Engineer: The target is a methyltransferase domain protein from the Bacillus cereus group: MPIARKKLEPLGVTVVEVTDDTVLPFQDEQFDLIVNQHESYAASEVNRILSPNGMFLTQQVGGLDCAELNEQFDTPLNSAFASWSLEAACNELQENGFTILEAKEELPFQRFYDIGAIVYYLKAIPWQISDFTVERYYEELYRIHEIILQKRYFDVKQHRFIIKAIHS

The starting design is an 88-residue minibinder: GFMLALKFSDDSDDDDSDVTPNPKDGVPILTANVPVKNSKNPKSLLKASDDVLEFLKRLFRFVQEEFGDDDFFDDFKDLFDFVFRFLR

Where do they meet?

Analyst: The binder's first strand pairs with target residues D32 to Q37, and its second with T14 to V18. Its first helix lies against target K7, L8 and L11, and its second covers the target's sheet around V35 and I162. All structures and outcomes here come from computation, not experiment.

Engineer: Binder V27, in the second strand, pairs with target V18 and touches E39. Could V27K cost the binder some grip?

Analyst: No, the predicted grip holds about steady, so the starting sequence remains the working design. Lysine adds salt bridges to target D21 and E39 and hydrogen bonds to S40, which may only repay the cost of shedding water.

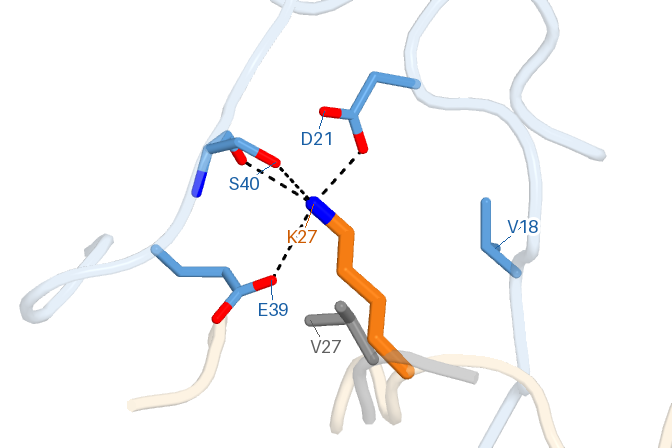
V27K beside target V18, D21, E39 and S40, with the old side chain gray, the new orange and target residues blue. Throughout, dashed lines are the polar contacts of just the one model drawn; some don't hold up in repeat predictions, and the text doesn't count them.

Engineer: Binder A5, in the first strand, rests on target F31, while F72, in the second helix, grazes target L8. Does A5S+F72Y compromise binding?

Analyst: Yes, predicted binding weakens. Serine still meets target F31, and tyrosine reaches target M1. Both bring hydroxyls into greasy surroundings, so either could be responsible.

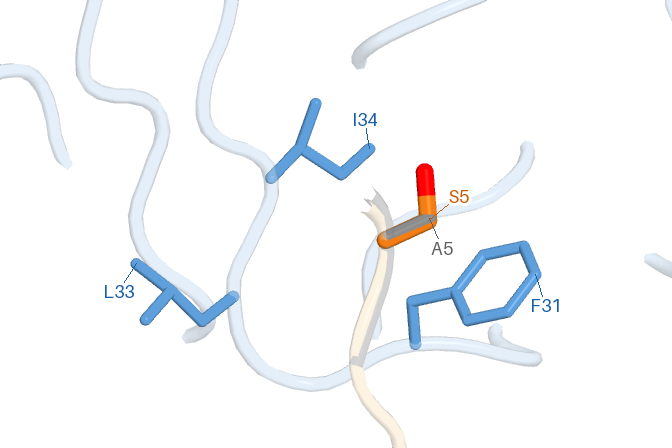
A5S beside target F31, L33 and I34.

Engineer: Binder F62, in the first helix, lies against target K7, L8 and L11. Would you keep or drop V27K+F62E, which repeats the mutation beside target V18?

Analyst: Either way; predicted binding hardly shifts, and the working design stays. Lysine forms its salt bridges again, while glutamate retains only target L11. The ring may be dispensable, or the effects may offset each other.

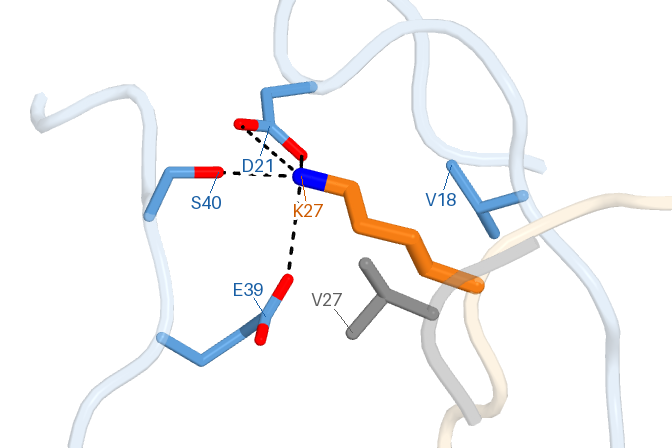
V27K with target V18, D21, E39 and S40.

Engineer: In the first strand, L6 pairs with target D32 and L33, and its neighbour K7 brushes target Q30 to D32. Would you expect L6N+K7R to destabilise the complex?

Analyst: Yes, severely, by prediction. The binder shifts, losing backbone pairing at target D32, L33, V35 and Q37, and R7 now hydrogen-bonds to target E39. Leucine packing against target L33 may hold the strand in register, though neither mutation is isolated.

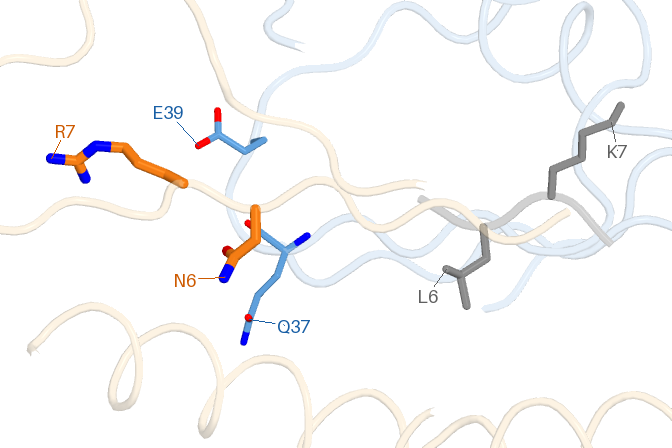
L6N+K7R near target Q37 and E39, with the old binder overlaid on the new pose.

Engineer: Binder F86, in the second helix, touches target E102, I162 and K164. How does F86Y fare?

Analyst: It fares better in the predictions and becomes the working design. Y86 stays against target E102 and I162 and gains a hydrogen bond, involving backbone, with K164. A ring with a polar tip plausibly suits this partly charged patch.

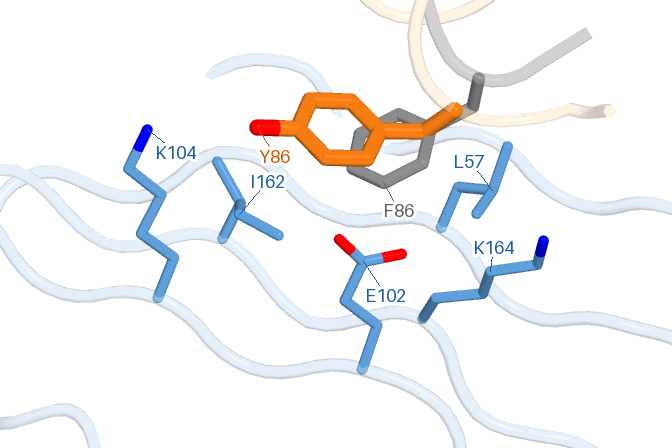
F86Y among target L57, E102, K104, I162 and K164.

Engineer: Binder A5 touches target F31, and loop residue P21 has no lasting contact. After A5F+P21I, does the binder attach better?

Analyst: No, it is predicted to attach less well. Phenylalanine reaches target F26, F31, I34 and I49, but isoleucine only skims the target, and binder N22 and D25 lose contact with target V16 and E17. Disturbing that loop may outweigh the added packing.

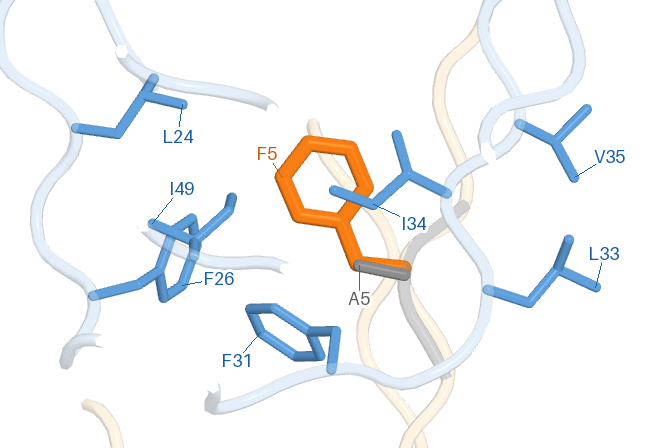
A5F among target F26, F31, I34 and I49.

Engineer: Binder F8, in the first strand, lies on target D32 and L33. Could F8H loosen the grip?

Analyst: Yes, the modelled grip loosens greatly. Histidine keeps the hydrogen bond to target D32 but leaves L33, and several binder loop contacts disappear. It may be too polar for this position.

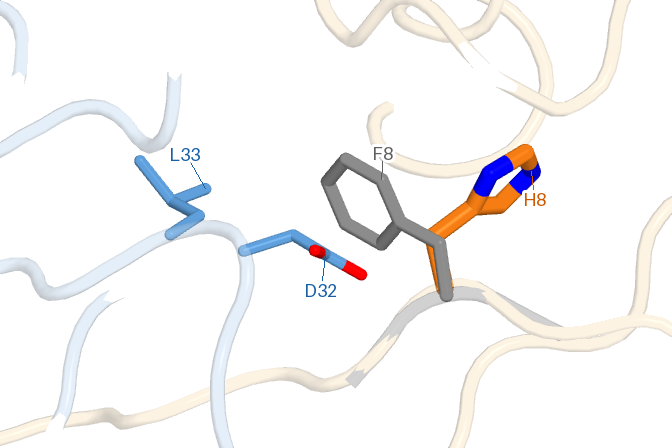
F8H beside target D32 and L33.

Engineer: A5F+F8L+P42A changes the residues against target F31, D32 and L33, plus a loop proline without steady contact. Keep it or drop it?

Analyst: Keep it; predicted binding improves, making this the working design. F5 again fills the hydrophobic pocket of target F26, F31, I34 and I49, a plausible gain, though the three mutations share the credit. Leucine loses target L33 just as histidine does, so that loss alone hardly explains the F8H result.

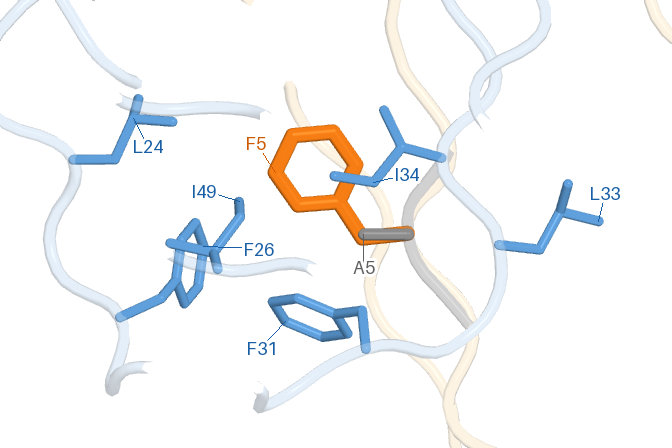
A5F with target L24, F26, F31, I34 and I49.

Engineer: Binder K7 skims target Q30 to D32, and binder L8 holds target D32. Is K7H+L8H likely to destabilise the complex?

Analyst: Yes, the computed loss is large. Neither histidine keeps a steady contact. Together with F8H, this suggests position 8 needs a hydrophobic side chain, although K7H may contribute.

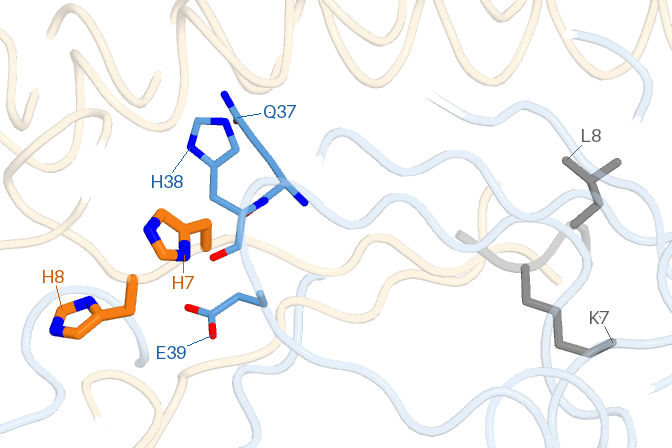
K7H+L8H with target Q37, H38 and E39, the old binder overlaid on the new pose.

Engineer: Binder F62 meets target K7, L8 and L11, and Y86 meets target E102, I162 and K164. How does F62L+Y86V compare with the working design?

Analyst: It is predicted to fare worse. Leucine loses target K7, while valine touches target L57 and K164 but gives up E102, I162 and the hydrogen bond. Since position 62 tolerates glutamate alongside V27K, I suspect the missing tyrosine.

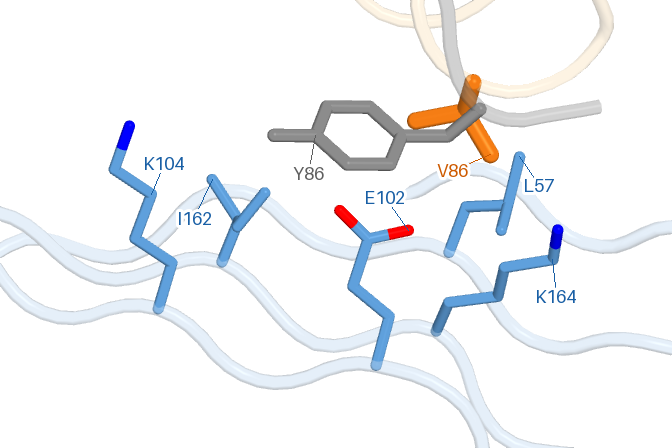
Y86V among target L57, E102, I162 and K164.

Engineer: Binder F55, in the first helix, now only grazes target L11 and V13. Does F55V improve attachment?

Analyst: No, modelled attachment weakens. Valine makes no lasting contact, but so small a contact change explains little. The ring may support the binder's own core.

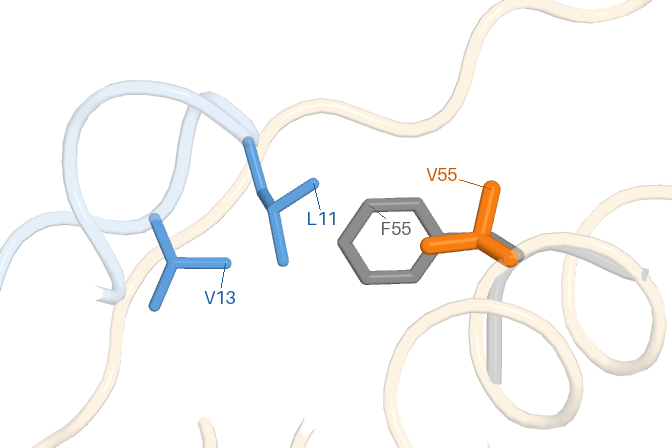
F55V near target L11 and V13.

Engineer: Binder N33, in the second strand, brushes target G12; R58, in the first helix, has no steady partner; and terminal R88 hydrogen-bonds to target K164. Could N33K+R58F+R88H cost some grip?

Analyst: No, the expected grip is much as before, and the working design stands. F58 gains target L11 and H88 keeps the bond, but K33 sits free and binder T31 loses a hydrogen bond to target T14. Gains and losses may cancel.

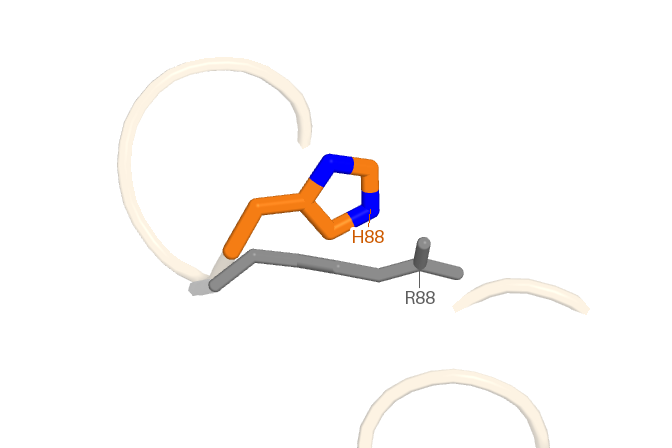
R88H, with no target residue close enough to draw.

Engineer: Binder F2, in the first strand, pairs with target Q37, and loop residue L45 touches target L33 and M55. Does F2M+L45P compromise binding?

Analyst: No, it is a predicted improvement and becomes the working design. Both positions keep those contacts, while binder K43, L46 and F72 gain target D32, M55 and A4 respectively. Proline may settle the loop, but its effect cannot be separated from methionine's.

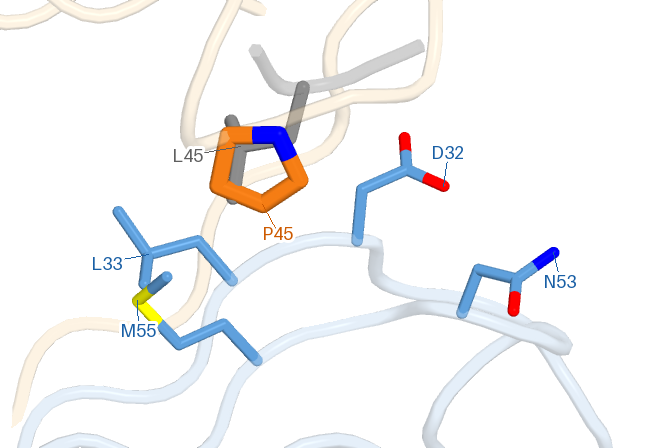
L45P beside target D32, L33, N53 and M55.

Engineer: Binder L79, in the second helix, rests on target V35. Would you keep L79M?

Analyst: Either way; computed binding is about level, so leucine stays. Methionine also reaches target Q37, but covering V35 seems sufficient.

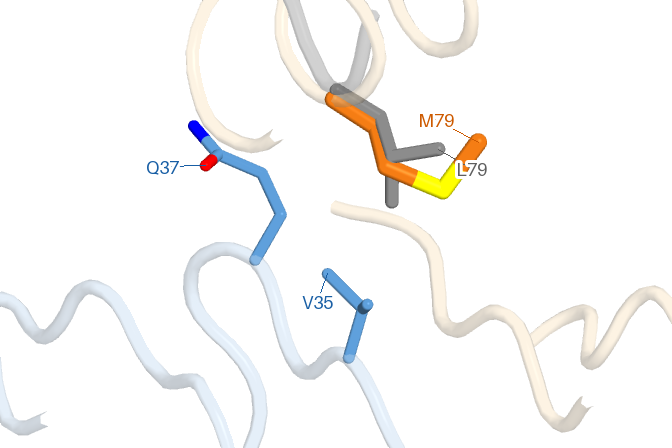
L79M beside target V35 and Q37.

Engineer: Binder loop residue P23 leans on target E17. Would P23A destabilise the complex?

Analyst: No, predicted stability is similar, and proline stays. Alanine touches target V18 instead, apparently an even trade.

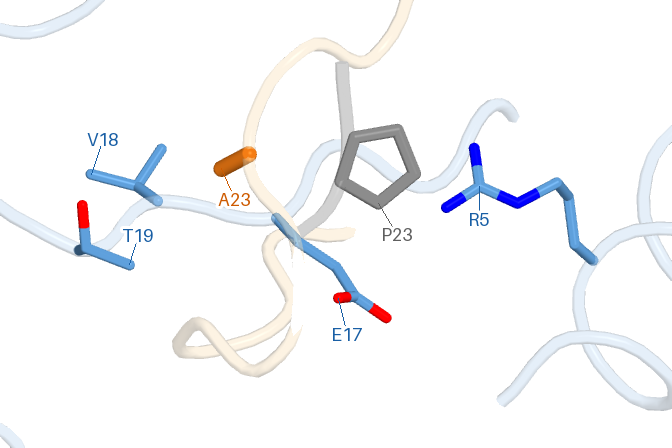
P23A near target R5, E17, V18 and T19.

Engineer: Binder loop residue V19 now lacks a steady contact, and V27 still meets target V18 and E39. How does V19L+V27K fare?

Analyst: About equally, by prediction, so it is not carried forward. Leucine just grazes target Q30. Lysine bonds to target D21 and S40, while binder G1 loses its bond to target E39. Again, extra polar contacts here seem to buy little.

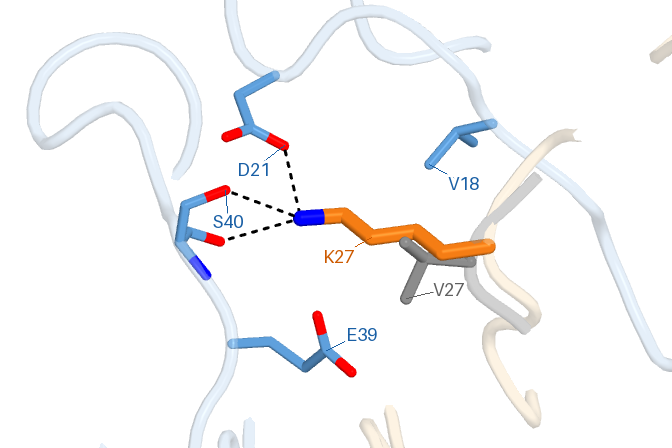
V27K near target V18, D21, E39 and S40.

Engineer: Which design is best overall?

Analyst: The one carrying F2M+A5F+F8L+P42A+L45P+F86Y, predicted to bind far better than the start: GMMLFLKLSDDSDDDDSDVTPNPKDGVPILTANVPVKNSKNAKSPLKASDDVLEFLKRLFRFVQEEFGDDDFFDDFKDLFDFVFRYLR

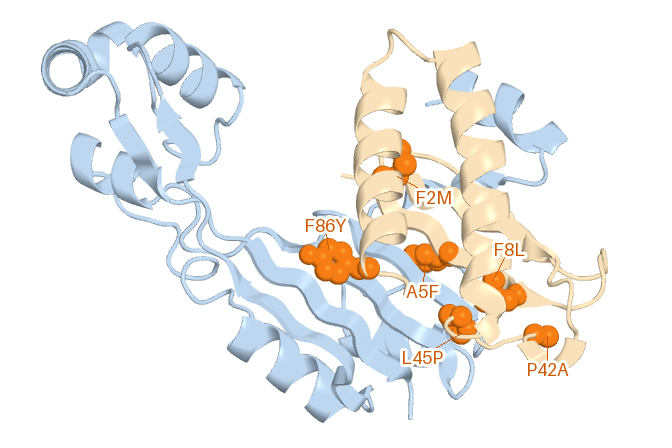
The final complex, with the target pale blue, the binder pale orange and changed side chains as orange spheres.

Engineer: What does this target want from a binder?

Analyst: The predictions favor two strands pairing with the target's backbone, supported by hydrophobic side chains: leucine at binder position 6, leucine or phenylalanine at 8 and, in the successful combination, F5 in the pocket around target F31. From the second helix, they favor leucine or methionine at 79 over target V35, with F82 covering the sheet nearby, and tyrosine at 86 by target K164, the only gain traced to a single mutation. Binder M2 and P45 help as a pair.

They disfavor histidine at 8 and valine at 55. On evidence from combined mutations, they also caution against polar residues at 5 and 6, valine at 86 and isoleucine at 21. Added salt bridges at 27 bring no clear predicted benefit.